# Variants of a minibinder against an Acidilobus TNase-like domain-containing protein

The target was a TNase-like domain-containing protein from Acidilobus, or possibly one domain of it.

Target sequence: MKKDREDSPEPPRGVIEVEGLAMNGLLKSFSVEDCGKPKGYQRIVAETIDGRVIKTGCLEPDAARREVMVMNLYLRQWSKFIVRQDSGR

Starting binder sequence: MSRKEREKKRQLEFFKELLKNLVKLLVPFSKAEEQVVKDAKELVKKAKKMSAEEFMKALEESIKKLSKQKNFMARIFKQRKEFVLSILKAI

In silico complex, binder last:
Amino acid sequence: MKKDREDSPEPPRGVIEVEGLAMNGLLKSFSVEDCGKPKGYQRIVAETIDGRVIKTGCLEPDAARREVMVMNLYLRQWSKFIVRQDSGR
Amino acid sequence: MSRKEREKKRQLEFFKELLKNLVKLLVPFSKAEEQVVKDAKELVKKAKKMSAEEFMKALEESIKKLSKQKNFMARIFKQRKEFVLSILKAI
């Protein structure tokens, strides 16, 4: 219990925000960049449709890979369904 | 069944599958978070036989329970379920 909390990575900053933006059709694109430290850790760099850039905290390599898959699901589904939902138009 | 009703049914099944895929992609961090994932998997399993209205009600109930927790998995699953729910309300 104590070990689980100390061994678990802190929840990565910004992941909930970038997923929320993607879900609402507010992301133009995203990419992945290396954090440098810890080695192999990556972060999501998201660009909003209004030009803001949002970077998440660093993710374990496996978590980063899974988050990329999730973000791709949102952008792909949003282009089919949510973009036509009149987001402000 | 009309063309529009057929399309809505297809969209409903697609979003049930989307939730299923969102559950599969997660790596739990703790025992409490493992339970959140387990509950989401059970919802996906039950949802296969649900109507749109039943699925929306189940999502609402699950979101209410998740709102009582602060851990990362509860927060991210609450948001993912809210996303699916908002789409279902639009159709």

None of these binders was made or assayed, so all structures and outcomes were computed rather than measured.

1. The predicted consequence of aspartate in place of the binder's Phe14 was roughly preserved binding. In helix 1, packing against target Gln77 and Phe81 gave way to a salt bridge with target Lys80, and the pose shifted. The charge pair may have offset the lost aromatic contact. The starting design remained the reference, the best design so far, on which each variant was built.

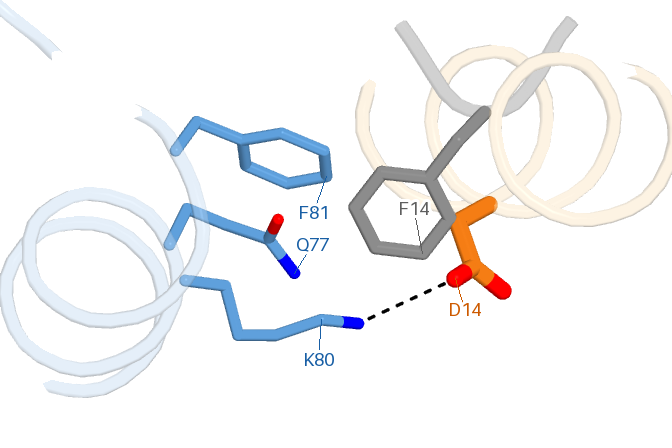
Aspartate (orange) in place of Phe14 (gray), with target Gln77, Lys80 and Phe81 (blue). Only one of the repeated predictions is pictured each time, with dashes for its possible hydrogen bonds; the text counts only contacts that most of the models share.

2. Leucine in place of Phe15, lysine in place of Arg80 and methionine in place of Ile87 produced looser predicted binding than the reference. Binder Phe15 and Ile87 had made little contact, whereas Arg80, in helix 4, had formed a salt bridge with target Glu19 and packed against target Met23 and Val70. The variant could not be placed confidently and was dropped. Lysine's shorter reach was a plausible but unisolated cause.

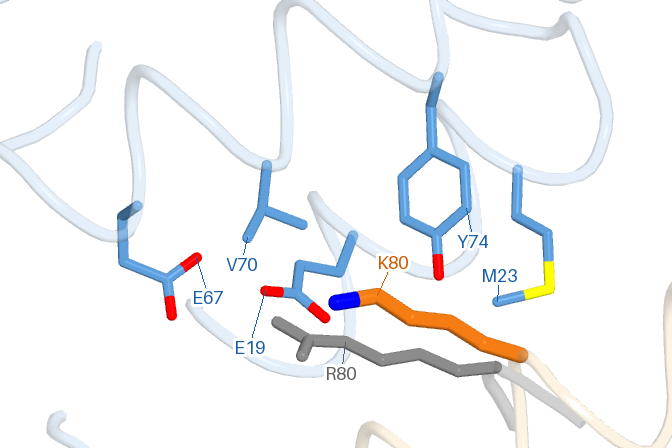
Lysine in place of Arg80, with target Glu19, Met23, Glu67, Val70 and Tyr74.

3. Bearing tyrosine in place of Phe15 and leucine in place of Ala90, the binder was expected to bind about as strongly as before. The pose moved, but the tyrosine only grazed target Phe81, and binder position 90 had no stable contact with either side chain. Neither mutation was kept.

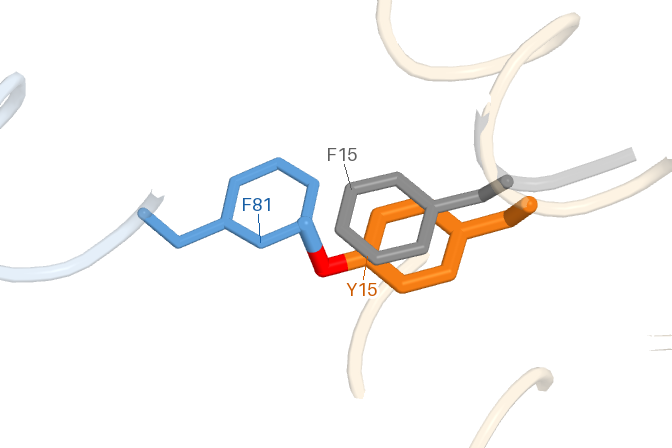
Tyrosine in place of Phe15, with target Phe81.

4. With tyrosine in place of Leu18, predicted affinity fell. This helix 1 leucine had rested against target Leu73, and the variant had no reliable pose. A larger, hydroxyl-bearing ring probably suited that aliphatic contact poorly, and leucine was retained.

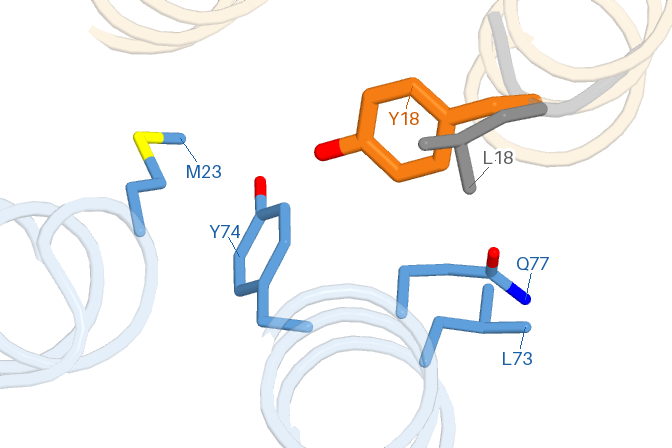
Tyrosine in place of Leu18, overlaid on the earlier pose, with target Met23, Leu73, Tyr74 and Gln77.

5. With leucine in place of Val27 and glutamate in place of Gln79, the modelled interaction was disfavoured. The loop valine had packed against target Arg66, while the glutamine had touched target Ile16 and Met23 and hydrogen-bonded to the Ile16 backbone. No dependable pose emerged, and the reference stood. A new negative charge near target Glu19 might have been responsible, as might the bulkier loop residue.

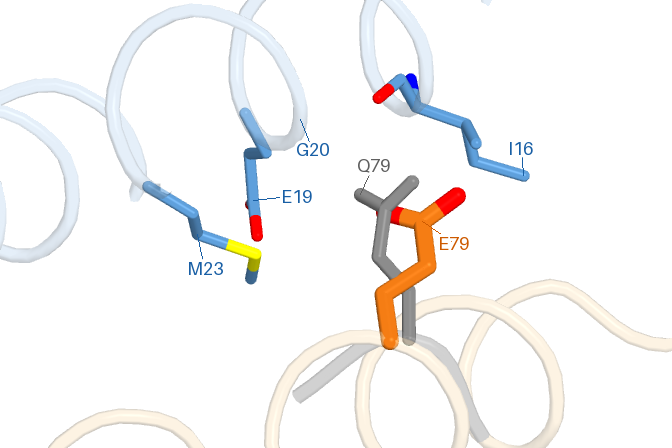
Glutamate in place of Gln79, overlaid on the earlier pose, with target Ile16, Glu19, Gly20 and Met23.

6. The computed consequence of glutamate in place of Arg10, aspartate in place of Phe14 and serine in place of Phe29 was strengthened binding. The aspartate paired with target Arg84, binder position 10 still made no lasting contact, and position 29 lost a faint touch on target Pro9. In the shifted pose, binder Phe15 and Asn21 reached target Gln77 and Leu73, respectively, while binder Gln79 stopped packing against target Ile16. Since the aspartate alone had been about neutral, the gain presumably needed one or both of its companions. This variant became the reference.

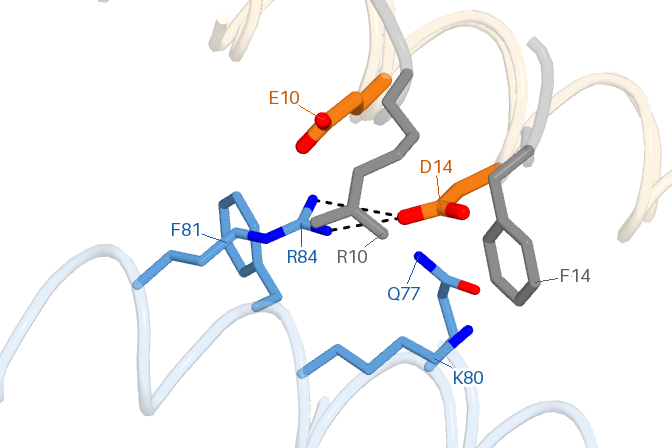
Aspartate in place of Phe14 and glutamate in place of Arg10, with target Gln77, Lys80, Phe81 and Arg84.

7. Aspartate in place of Leu25 produced looser modelled binding than the reference. The leucine, in helix 1, had covered target Met69 and Val70, a nonpolar patch where burying a carboxylate was likely to be costly. The variant's placement was uncertain, and it was discarded.

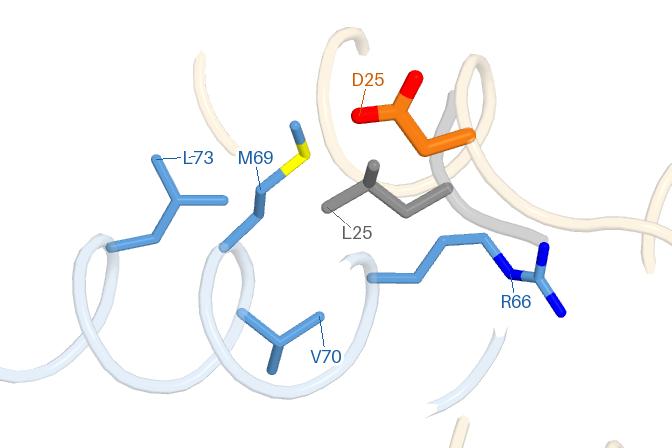
Aspartate in place of Leu25, overlaid on the earlier pose, with target Arg66, Met69, Val70 and Leu73.

8. Bearing methionine in place of Ile87, the binder was predicted to bind more strongly. This helix 4 position merely exchanged a marginal contact with target Phe81 for one with target Gln77, which did not explain the gain. The mutation was carried forward.

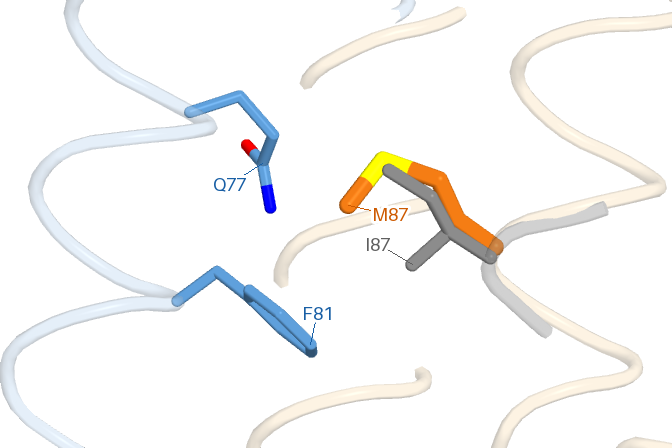
Methionine in place of Ile87, with target Gln77 and Phe81.

9. With tyrosine in place of Gln11 and asparagine in place of Phe15, computed affinity fell sharply. The original helix 1 residues had lain against target Arg84 and Gln77, respectively, and the variant lacked a trustworthy pose. Added bulk at position 11 or lost nonpolar surface at 15 could have been responsible. Neither mutation was kept.

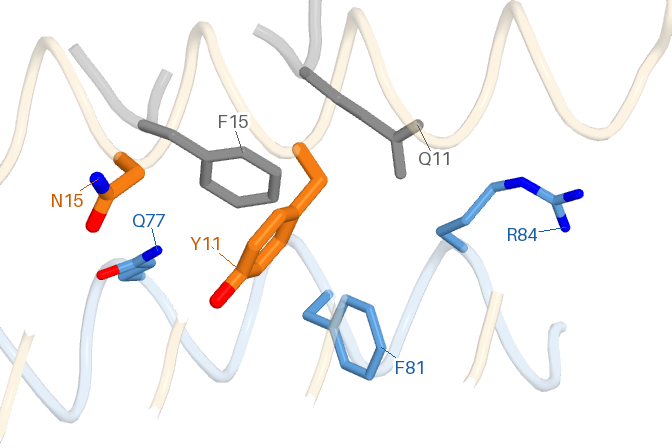
Tyrosine in place of Gln11 and asparagine in place of Phe15, with target Gln77, Phe81 and Arg84.

10. With leucine in place of Asp14, the interaction was predicted to be disfavoured. The salt bridge to target Arg84 disappeared, and leucine found no stable partner. This suggested that the basic patch suited a carboxylate better than an aliphatic side chain, and aspartate stayed.

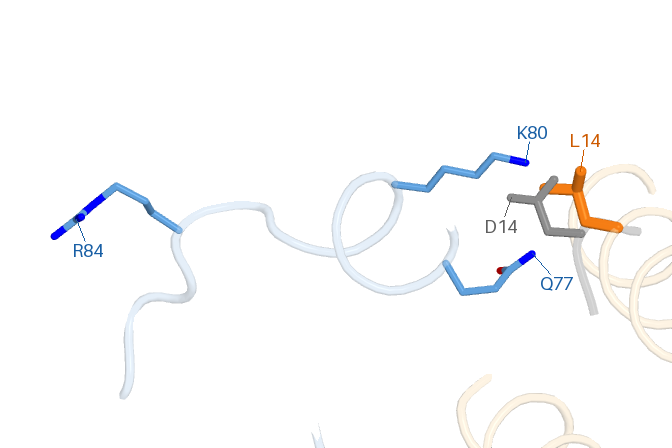
Leucine in place of Asp14, with target Gln77, Lys80 and Arg84.

11. The expected consequence of threonine in place of Arg3 was essentially preserved binding. Neither side chain, near the start of helix 1, engaged the target consistently, and the reference was unchanged.

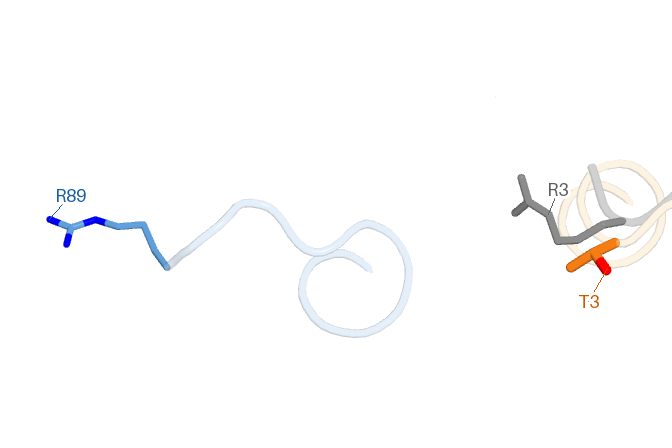
Threonine in place of Arg3, with target Arg89.

12. Leucine in place of Phe15 produced tighter predicted binding than the reference and was adopted. Leucine kept the contact with target Gln77, and binder Asp14 gained packing against target Lys80, perhaps because the smaller neighbour let helix 1 settle closer. Leucine here and methionine at 87 had now each helped, which implicated the lysine in variant 2, although the backgrounds differed.

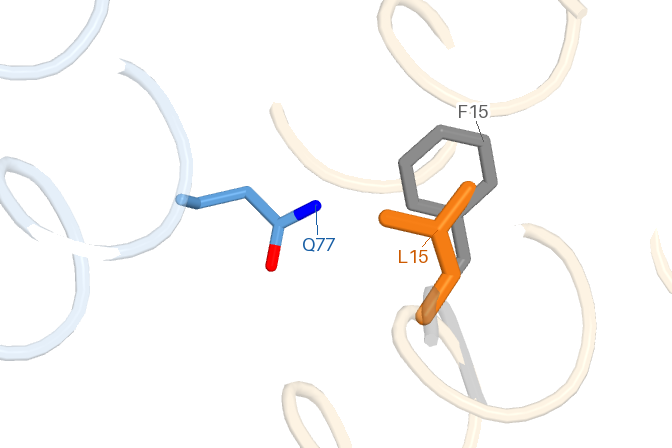
Leucine in place of Phe15, with target Gln77.

13. Bearing valine in place of Phe77 and serine in place of Phe83, the binder was modelled as binding more strongly. Binder position 77 had no persistent contact before or after. At 83, also in helix 4, serine gave up target Gln77 and Trp78, kept target Met23 and Tyr74, and added a hydrogen bond to the Met23 backbone. Binder Ser29 and Ser30 gained hydrogen bonds to target Ser8 and Asp7, respectively. Packing was lost between binder Asp14 and target Lys80, and between binder Ile76 and target Ile16 and Glu19. The new polar contacts may have outweighed these losses, though neither mutation could be credited alone. Both entered the reference.

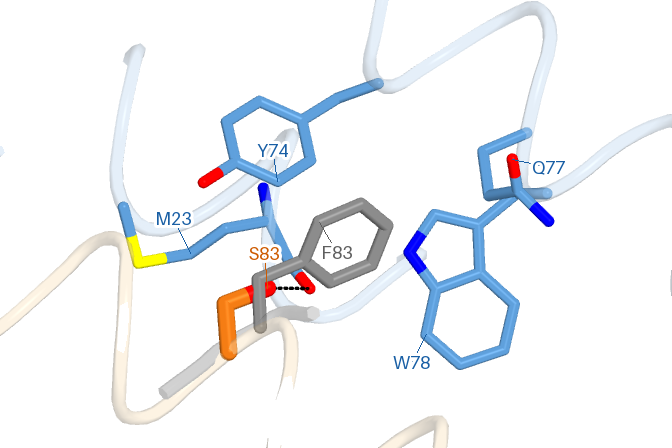
Serine in place of Phe83, with target Met23, Tyr74, Gln77 and Trp78.

14. With leucine in place of Asn21, predicted affinity dropped steeply. The helix 1 asparagine had packed against target Leu73, yet the more hydrophobic leucine held no contact. The pose shifted, separating binder Leu15, Leu22 and Ser29 from target Gln77, Leu73 and Ser8, respectively. The contacts did not reveal why it moved, and asparagine was retained.

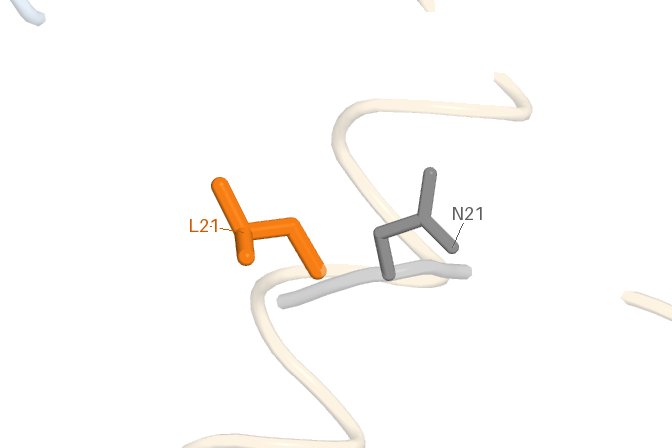
Leucine in place of Asn21, with the old binder overlaid on the new pose and no target residue near enough to draw.

15. With phenylalanine in place of Leu25, the computed interaction was strongly disfavoured. Packing against target Met69 and Val70 vanished as the pose changed, and binder Leu15 and Leu22 lost target Gln77 and Val70, respectively. Together with variant 7, this suggested a site sensitive to shape as well as polarity. The reference stood.

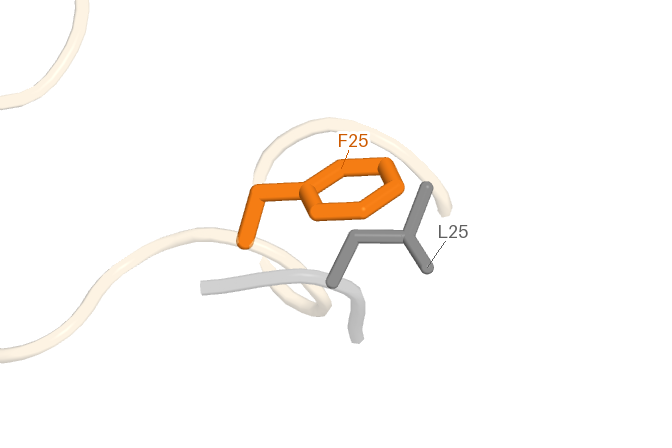
Phenylalanine in place of Leu25, with the old binder overlaid on the new pose and no target residue near enough to draw.

16. The predicted consequence of glutamate in place of Leu22 and proline in place of Arg80 was greatly weakened binding. The leucine had nestled against target Val70, Leu73 and Tyr74, and the arginine had paired with target Glu19 and touched Val70. A buried charge, a lost salt bridge or proline's disruption of helix 4 could each have explained the absence of a reliable pose. Both mutations were discarded.

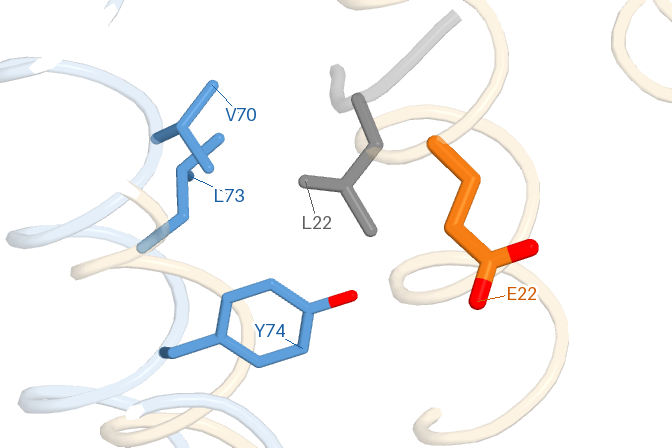
Glutamate in place of Leu22, overlaid on the earlier pose, with target Val70, Leu73 and Tyr74.

17. Phenylalanine in place of Gln11 produced far looser modelled binding than the reference. The glutamine had leaned on target Arg84, and the variant could not be positioned with confidence. Consistent with variant 9, an aromatic ring seemed poorly tolerated here, and glutamine stayed.

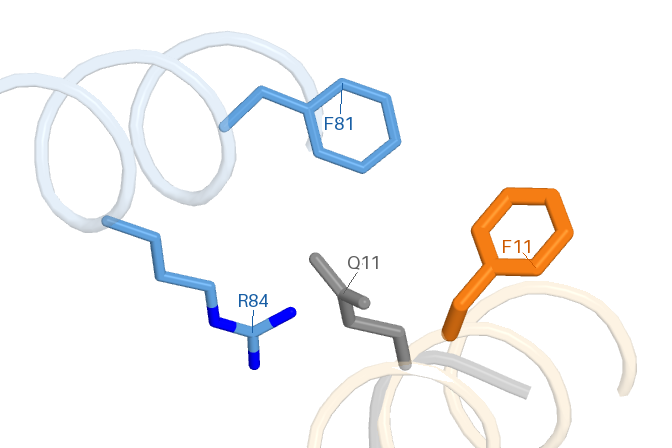
Phenylalanine in place of Gln11, overlaid on the earlier pose, with target Phe81 and Arg84.

18. Bearing phenylalanine in place of Leu18, tyrosine in place of Arg80 and phenylalanine in place of Ser83, the binder was expected to bind much less strongly. The replaced residues had supplied, in order, packing against target Leu73 and Gln77, the salt bridge to target Glu19 and the hydrogen bond to target Met23. The rings may have crowded the interface or cost it these polar links, but their effects were inseparable. No credible pose was found, and the variant was dropped.

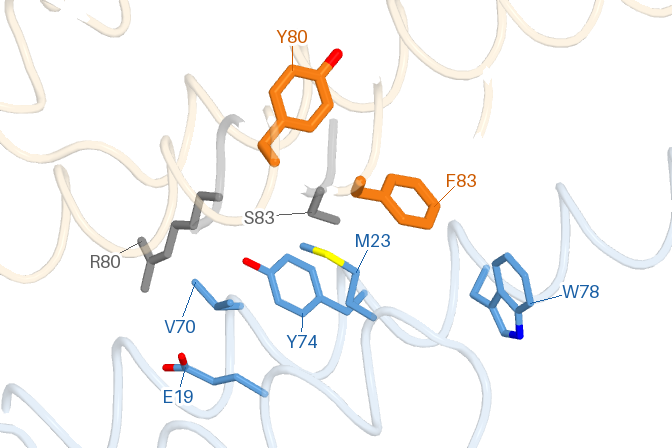
Phenylalanine in place of Ser83 and tyrosine in place of Arg80, with target Glu19, Met23, Val70, Tyr74 and Trp78.

The best design overall was variant 13, predicted to bind far better than the start. It differed by carrying Glu10, Asp14, Leu15, Ser29, Val77, Ser83 and Met87.

Final binder sequence: MSRKEREKKEQLEDLKELLKNLVKLLVPSSKAEEQVVKDAKELVKKAKKMSAEEFMKALEESIKKLSKQKNFMARIVKQRKESVLSMLKAI

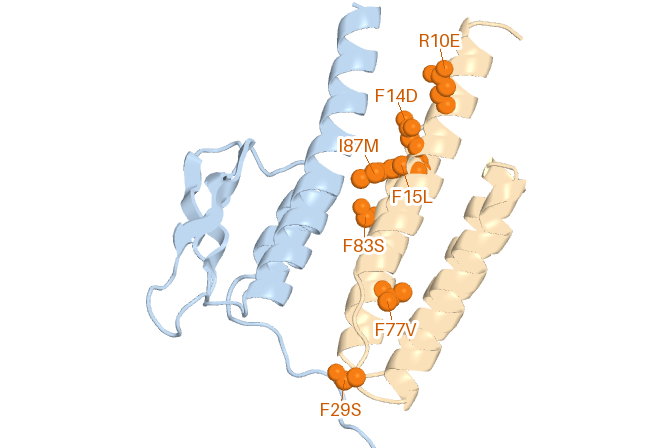
The final complex, with the target pale blue, the binder pale orange and side chains differing from the start as orange spheres.

Along binder helix 1, the predictions favoured leucines at 15, 18, 22 and 25, facing target Met69, Val70, Leu73, Tyr74 and Gln77. Polar residues were preferred beside them: Gln11 against target Arg84, Asn21 against target Leu73, and Asp14, which in the final model formed salt bridges with target Lys80 and Arg84.

On helix 4, they favoured arginine at 80 for target Glu19 and flexible methionine at 87, which ultimately packed against target Tyr74, Gln77, Trp78 and Phe81. A small hydrogen-bonding serine at 83 and neutral glutamine at 79, both against target Met23, were supported only by combined mutations. Binder Ser29, Ser30 and Glu33 hydrogen-bonded to the target loop from Glu6 to Ser8, although none was varied alone.

The predictions argued against aromatic rings at binder positions 11, 18 and 25, aspartate at 25, and leucine at 14 or 21. Less directly, they also discouraged placing a negative charge at 22 or replacing the binder's Arg80.